Design review of a minibinder against a class II aldolase/adducin N-terminal domain-containing protein

Target sequence: MLSQFQAIGQALFTQGLVSPQGGNLSVKLGEHLVITHRGSALGSIQEGDLVETGICKNNRATPLASTELEVHRCIYKSTSALAVVHAHPPYAVALSFTEKEIVPRDVEGRALLARVPILSAGKEVKAAKLAERIARLLSECRVVLVRGHGSFAASQLLEEAYYYTVVLEQSCRLLYLLKALQVNPGVTTV

Starting binder, 93 residues: MSEYKKKIKEIAESYGYKAEVIERGKSRISVIVKDKNGKLVIDVDLSSSGKAFYVIGNKLVDYSELSDEQKKMPDAIKEVYKKEVEKRRAESQ

Here is the predicted structure of the unmutated complex.
Amino acid sequence: MLSQFQAIGQALFTQGLVSPQGGNLSVKLGEHLVITHRGSALGSIQEGDLVETGICKNNRATPLASTELEVHRCIYKSTSALAVVHAHPPYAVALSFTEKEIVPRDVEGRALLARVPILSAGKEVKAAKLAERIARLLSECRVVLVRGHGSFAASQLLEEAYYYTVVLEQSCRLLYLLKALQVNPGVTTV
Amino acid sequence: MSEYKKKIKEIAESYGYKAEVIERGKSRISVIVKDKNGKLVIDVDLSSSGKAFYVIGNKLVDYSELSDEQKKMPDAIKEVYKKEVEKRRAESQ
Repeated sequence: MLSQFQAIGQALFTQGLVSPQGGNLSVKLGEHLVITHRGSALGSIQEGDLVETGICKNNRATPLASTELEVHRCIYKSTSALAVVHAHPPYAVALSFTEKEIVPRDVEGRALLARVPILSAGKEVKAAKLAERIARLLSECRVVLVRGHGSFAASQLLEEAYYYTVVLEQSCRLLYLLKALQVNPGVTTV
Repeated sequence: MSEYKKKIKEIAESYGYKAEVIERGKSRISVIVKDKNGKLVIDVDLSSSGKAFYVIGNKLVDYSELSDEQKKMPDAIKEVYKKEVEKRRAESQ
């Protein structure tokens, strides 16, 4: 288990998909989950960076878990997922400000993701309600993008959720480059 | 009981408390400090990198929010663990 977290965390960091203390990973184990410790560096996960807590029940380690623990809990309550990856893919986050959804144009993105919903949280949307909306969307898709924040990917294996995150960013990079190539000099900025 | 864990427990006892030290691999410990009635006083979560997290009343508390008096016991505990980490590094060459 530790080696899986280390491999995926290092890959995310190396590819620039998380900042030194950004992102979080979890796996489900029956009624419990193992999640990254708050403030942990995904690029250098150690055994002590893994926190075990209940999906429904708190224990004394719960406050030390990722600040986004409740999103992971909601996903596990609402879906058949066994692994969750949260990352901050730069091209995806950039497009989240201008698009209503991501529709990949590369072959891999079209085959694996098809359409990626972008969830907008208004100023009055509470964190618990946002977590529930993320989880509901992940019952029907492999990855969700939260406007201005990042992506949540869910699957049966941590490496699959990681892969969907990478494919999302690759699709978004292509979309960004296509959009930039179509912007003429003199386009009015907003 | 290892020497550093015994030192941590003695520090807590000098403040009238009881401490339990839980190792989380070689890179982290949790020091759970309770008063004589079993009520949680503070949980001190320490990494071998020197980072510390403080839990009071099931919430994280920033070190800057602790009074100077409240800092004394956790600071002493952190120093004991720091020395243990340094000792381990020296022994592993």

The target site comprised loop residues H37, R38, G39, Q46, N58, N59 and R60, and helical residues E47, G48, D49, P63 and L64. The binder faced it mainly with its strands: R28 reached target H37, G48 and D49, I32 lay against target R60, and D45, F53 and V55 gathered around target L64. All structures and binding effects here were computed, not measured.

Each mutant was made from the best design so far and compared with it. Substitutions are always in the binder and were carried forward only where stated.

1. The first mutant combined I22→V and L60→Q. I22, on strand 1, had no lasting target contact, while loop residue L60 rested on target R38. The predicted effect was a large loss of binding, and no reliable complex emerged. Losing leucine's nonpolar contact with the arginine may have mattered, though I22→V could also have disturbed the fold.

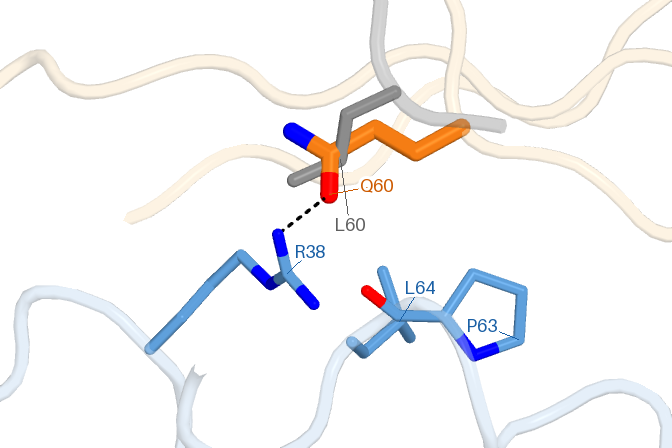
L60→Q near target R38, P63 and L64, with the old side chain gray, the new one orange and target residues blue. Here and below, any dashes link polar atoms that lie close in one sampled model; the description keeps to bonds found in a majority of the models.

2. G25→Y and N58→Y replaced loop residues that grazed target E47 and P63, respectively. With both tyrosines in place, the binder was predicted to fall far behind the starting design. Its placement was uncertain, so contacts offered no explanation; possibly the loop at binder position 25 needed glycine's flexibility.

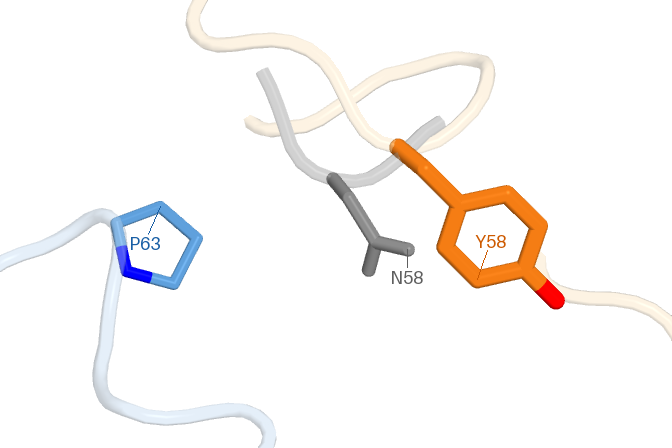
N58→Y near target P63, with the mutant superposed on the earlier design's pose.

3. L40→D changed a loop residue with no regular target partner, and F53→Y changed a strand 4 ring lying against target H37, R38 and L64. The pair greatly strengthened predicted binding, and both substitutions were carried forward. D40 formed a salt bridge with target R60, while Y53 kept the ring contacts and hydrogen-bonded to the backbone of target R38. Both plausibly helped by adding a polar interaction without sacrificing interface packing.

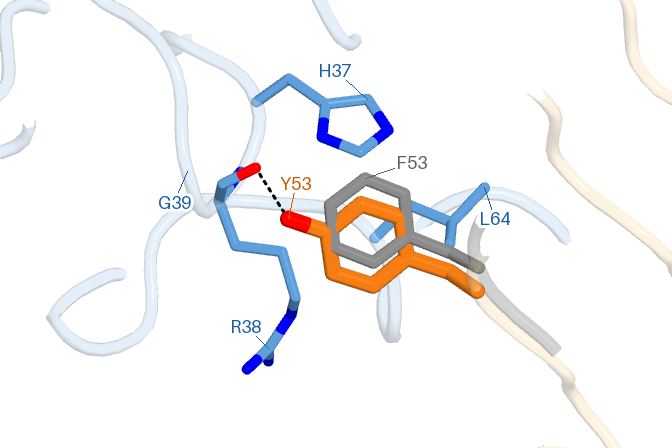
F53→Y among target H37, R38, G39 and L64.

4. S27→D and R28→K altered strand 2. S27 had hydrogen-bonded to target Q46; R28 had hydrogen-bonded to target H37 and the G48 backbone and paired with target D49. Once these were introduced, binding was expected to weaken sharply against mutant 3. K28 kept the salt bridge, but neither new residue kept the hydrogen bonds, and D27 sat near the negative target D49. Charge repulsion and the loss of arginine's branched donor group were both plausible causes.

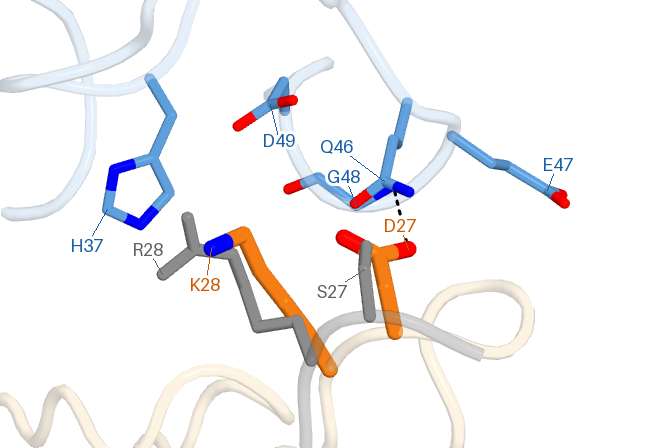
R28→K and S27→D beside target H37, Q46, E47, G48 and D49.

5. Y53→T replaced the ring contacting target H37, R38 and L64, and K59→F replaced a loop residue at the edge of target P63. The computed verdict was much weaker binding, with no dependable bound arrangement. Threonine was probably too short to cover the ring's surface, although K59→F may have contributed.

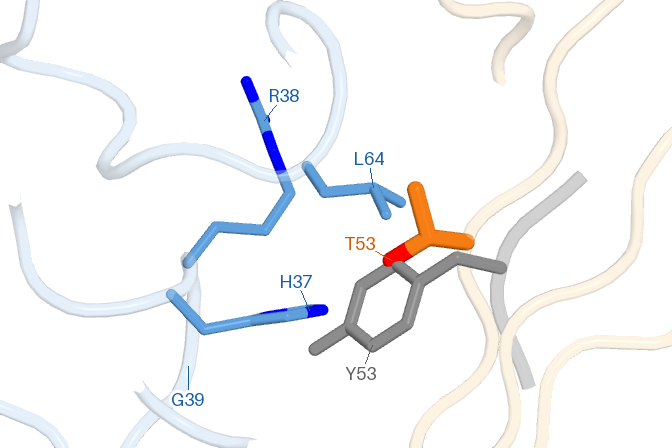
Y53→T with target H37, R38, G39 and L64.

6. K51→H, at a strand 4 position that skimmed target Q21 and G39, accompanied L60→Q, where leucine lay on target R38. The modeled effect on binding was a steep reduction. H51 still brushed target Q21, while Q60 hydrogen-bonded to target R38 and touched both it and target P63. These contacts did not explain the loss, though partly burying a polar amide may have cost more than it returned.

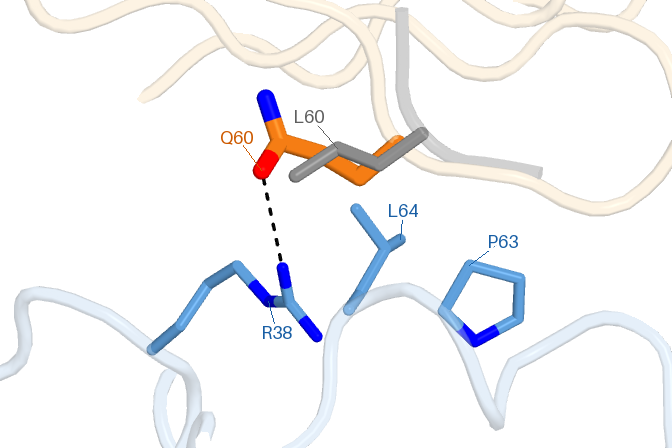
L60→Q alongside target R38, P63 and L64.

7. D45→H changed a strand 3 residue that hydrogen-bonded to target H37 and leaned on target L64; N58→E changed the loop residue grazing target P63. With these in place, the binder was predicted to roughly match the best design so far, which remained mutant 3. H45 kept only the L64 contact. Binder S27 lost its hydrogen bond to target Q46 and V55 left target L64, while K51 gained a hydrogen bond to target Q21. The lost interactions were apparently dispensable or compensated.

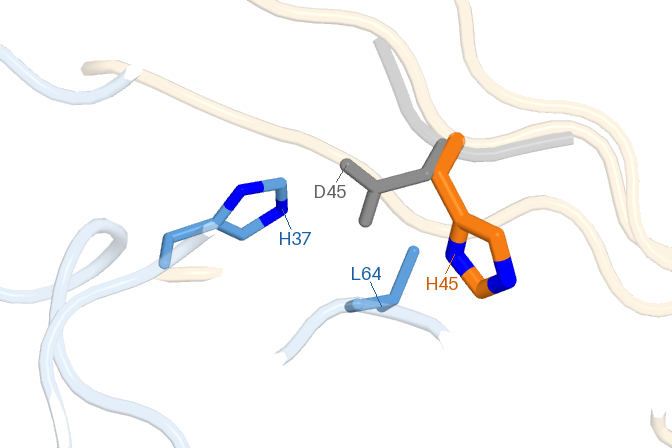
D45→H next to target H37 and L64.

8. R28→H replaced the arginine spanning target H37, G48 and D49, and D45→Y replaced the aspartate against target H37 and L64. Together they severely weakened predicted binding. H28 touched only target G48 and Y45 only target L64, while binder D43 and V55 also lost some packing. Since position 45 had tolerated histidine, losing the arginine's network seemed the likelier cause, though tyrosine's bulk could not be excluded.

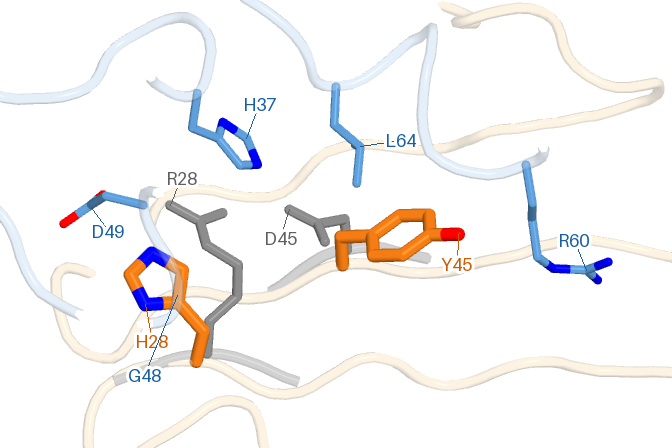
R28→H and D45→Y with target H37, G48, D49, R60 and L64.

9. Y53→F and V55→A altered strand 4, where Y53 hydrogen-bonded to the target R38 backbone and V55 sat against target P63 and L64. With this pair introduced, binding was expected to drop substantially. F53 retained contact with target H37 and R38 but lost the hydrogen bond and target L64, and A55 had no consistent partner. Poorer coverage of the nonpolar patch probably compounded the missing bond.

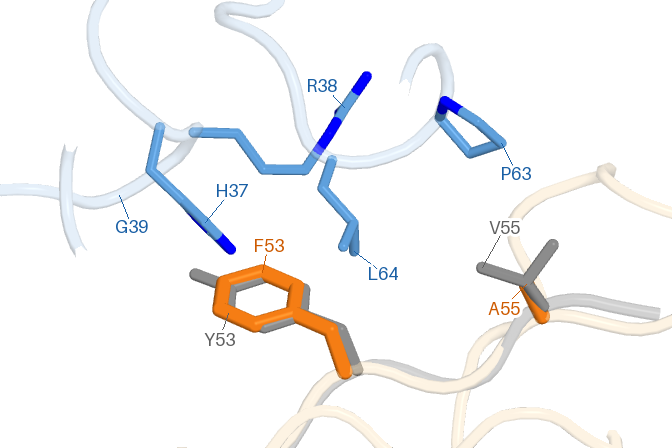
Y53→F and V55→A facing target H37, R38, G39, P63 and L64.

10. D43→A changed a strand 3 residue salt-bridged to target R60, and Y53→E changed the ring over target H37, R38 and L64. The predicted verdict was greatly reduced binding, and the binder could not be placed with confidence. Removing a charge pair while putting a carboxylate into an aromatic residue's position likely undermined both parts of the interface.

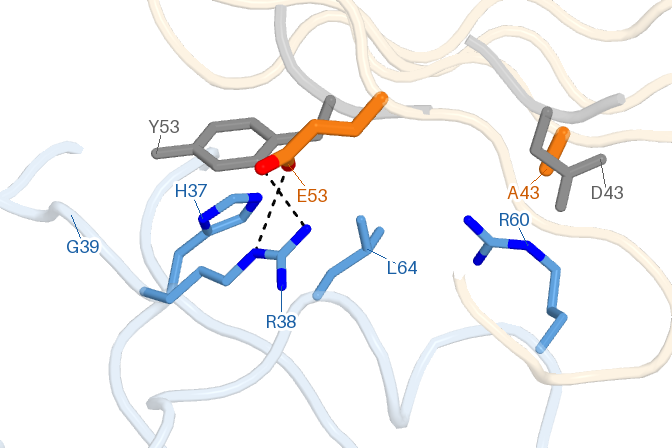
Y53→E and D43→A with target H37, R38, G39, R60 and L64.

11. D43→L and Y53→F replaced polar partners of target R60 and the target R38 backbone, respectively. The computed effect was reduced binding. Both new side chains preserved the packing, but the salt bridge and hydrogen bond were gone. This suggested that nonpolar contact alone was not enough at one or both positions.

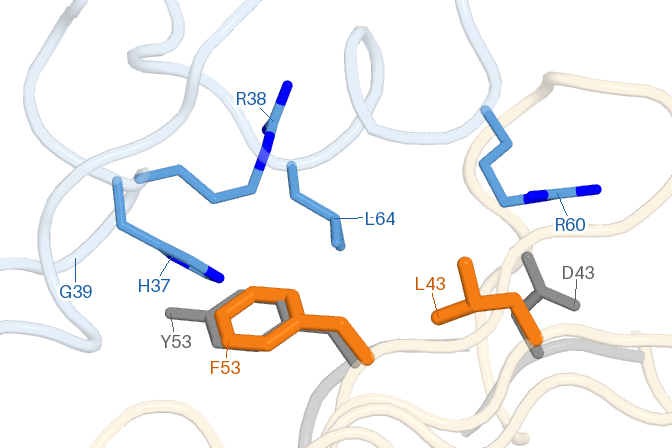
Y53→F and D43→L near target H37, R38, G39, R60 and L64.

12. R28→S and D45→H changed residues that both hydrogen-bonded to target H37, with R28 also holding target G48 and D49. So modified, the binder was predicted to underperform the best design so far by a wide margin. S28 scarcely reached target G48, and H45 rested on target L64. New hydrogen bonds from the binder G25 backbone to target E47 and from S27 to the target G48 backbone apparently could not replace the arginine's network.

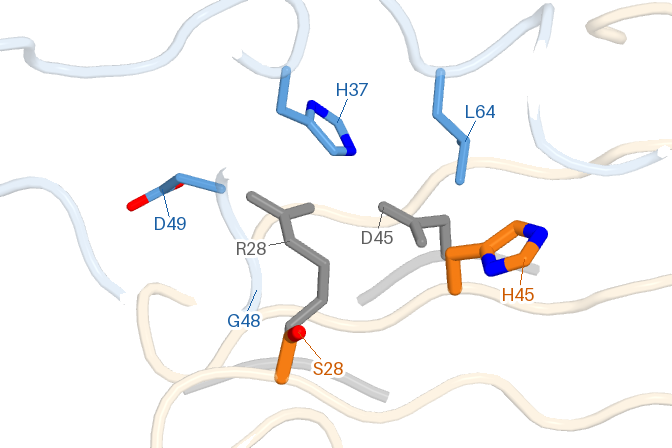
R28→S and D45→H beside target H37, G48, D49 and L64.

13. K34→R changed a strand 2 lysine close to the like-charged target R60, and D40→M changed a loop aspartate paired with that arginine. The substitutions markedly weakened modeled binding. R34 made no persistent contact, and M40 only brushed target R60. The lost salt bridge was the simplest explanation, although the substitutions were not tested separately.

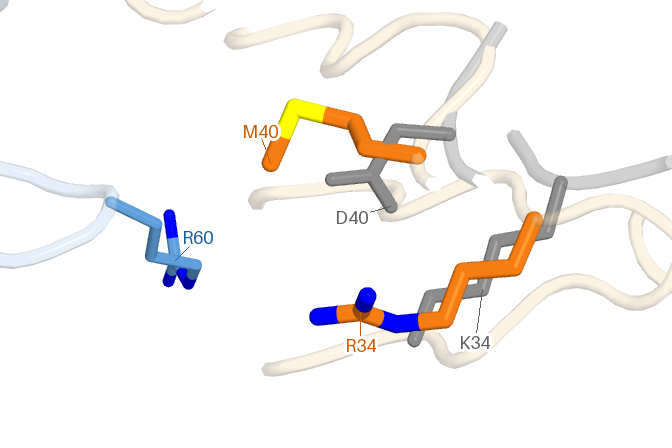
D40→M and K34→R around target R60.

14. R24→Y replaced a strand 1 residue lightly touching target E47 and G48, and R28→F replaced the partner of target H37, G48 and D49. With these rings introduced, binding was expected to be far weaker. No trustworthy complex was obtained. Phenylalanine can supply neither arginine's charge nor its side-chain hydrogen bonds, which probably accounted for part of the loss.

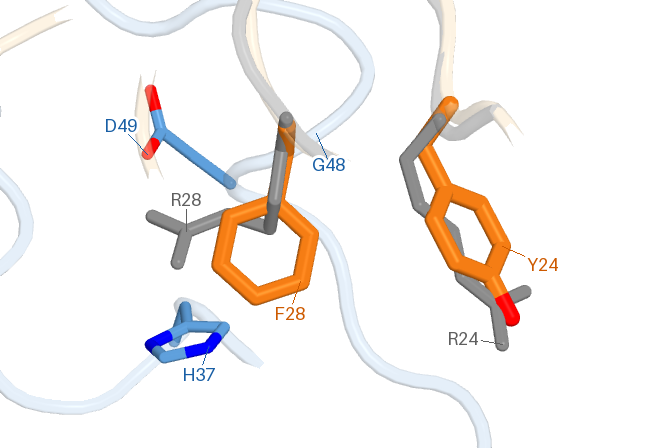
R24→Y and R28→F near target H37, G48 and D49, with the mutant superposed on the earlier design's pose.

15. S27→A changed the serine bonded to target Q46, and V55→S changed the valine on target P63 and L64. The modeled verdict was a large decline in binding. A27 and S55 only grazed target Q46 and P63, respectively, although binder L60 gained contact with target P63. Mutant 7 had tolerated losing the serine's hydrogen bond, so the small, polar residue at position 55 was the stronger suspect.

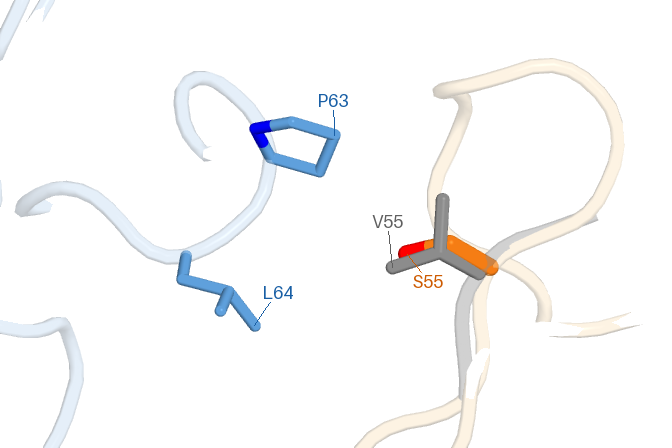
V55→S opposite target P63 and L64.

16. R24→P altered the residue skimming target E47 and G48, and Y53→F altered the tyrosine bonded to the target R38 backbone. The predicted effect was much poorer binding. P24 kept the light contacts and F53 kept the packing, without the hydrogen bond. The missing hydroxyl likely contributed, and proline may also have strained strand 1.

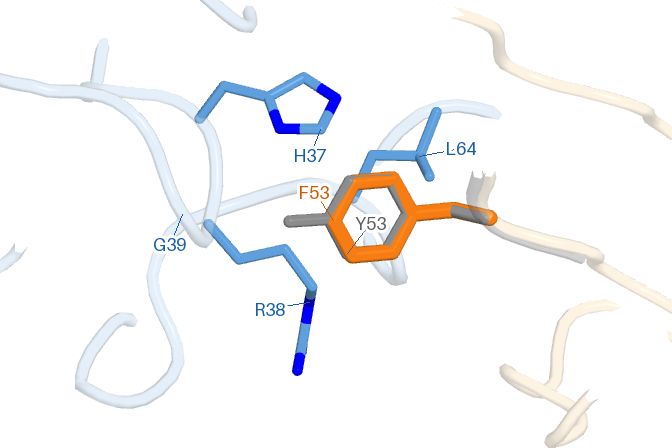
Y53→F among target H37, R38, G39 and L64.

17. D45→H, at the aspartate contacting target H37 and L64, was paired with N58→D, at the fringe of target P63. Carrying both, the binder was predicted to perform about as well as mutant 3, which was retained. H45 stayed on target L64 without bonding to H37, D58 remained peripheral, and binder S27, D43 and V55 gave up some contact. Again, the hydrogen bond from position 45 appeared nonessential.

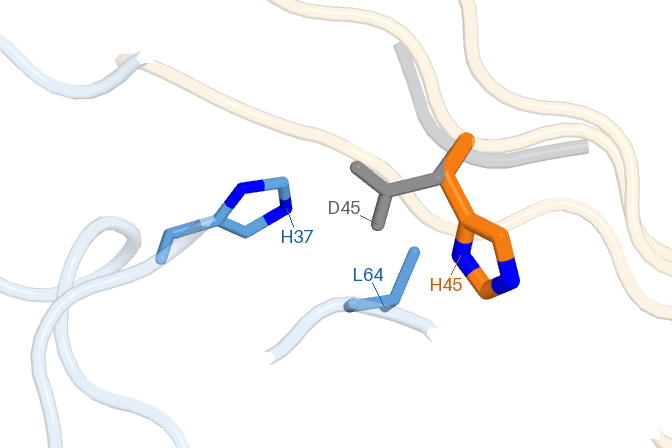
D45→H by target H37 and L64.

18. N58→W and D62→K changed loop residues, the former grazing target P63 and the latter lacking a stable target partner. The pair strengthened predicted binding, and both substitutions were kept. W58 lay against target N59 and R60, while K62 made no lasting contact. Binder R24 gained a hydrogen bond between its backbone and that of target G48, and D43 lost its packing on target R60 but kept the salt bridge. The broad indole surface probably supplied the gain, though an indirect effect of K62 remained possible.

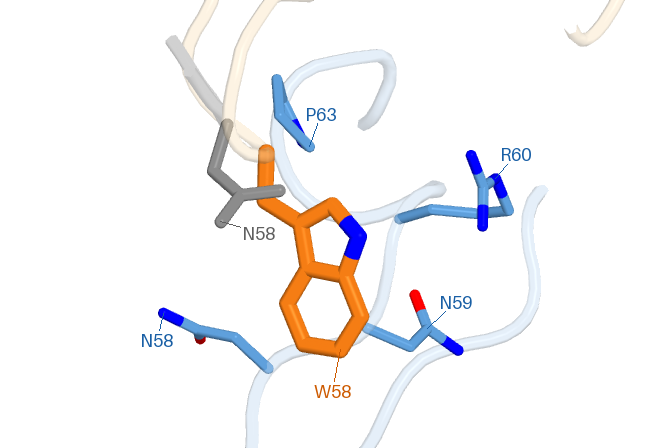
Binder N58→W with target N58, N59, R60 and P63.

Mutant 18 was the best design overall. It carried L40→D, F53→Y, N58→W and D62→K and was predicted to bind far better than the start, with a confidently modeled interface.

Final sequence: MSEYKKKIKEIAESYGYKAEVIERGKSRISVIVKDKNGKDVIDVDLSSSGKAYYVIGWKLVKYSELSDEQKKMPDAIKEVYKKEVEKRRAESQ

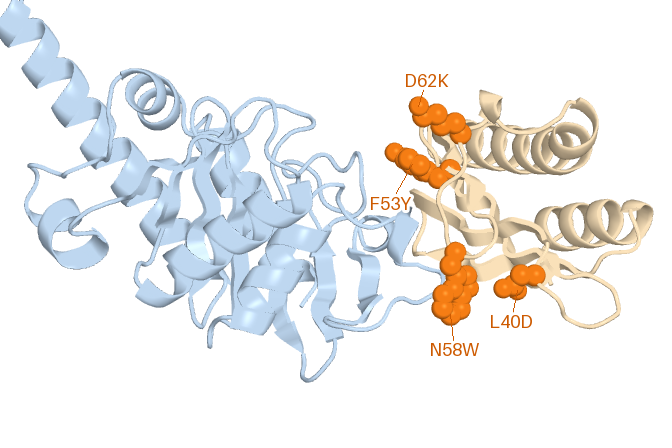
The final complex, with the target pale blue, the binder pale orange and side chains that differ from the start as orange spheres.

The predictions favored arginine at binder position 28, long enough to join target H37, G48 and D49, and tyrosine at 53, whose ring covered target H37, R38 and L64 while its hydroxyl reached the R38 backbone. Around target R60, they favored aspartates at binder positions 40 and 43 and tryptophan at 58. Nonpolar side chains suited binder positions 55 and 60, with valine on target P63 and L64 and leucine along target R38. Binder position 45 accepted either aspartate or histidine.

Because substitutions came in pairs, each preference is an inference. The predictions argued against replacing binder R28, even with lysine, removing the ring or hydroxyl of Y53, or neutralizing D40 or D43. They also disfavored a smaller residue at binder position 55 and glutamine at 60, even where that glutamine added a hydrogen bond.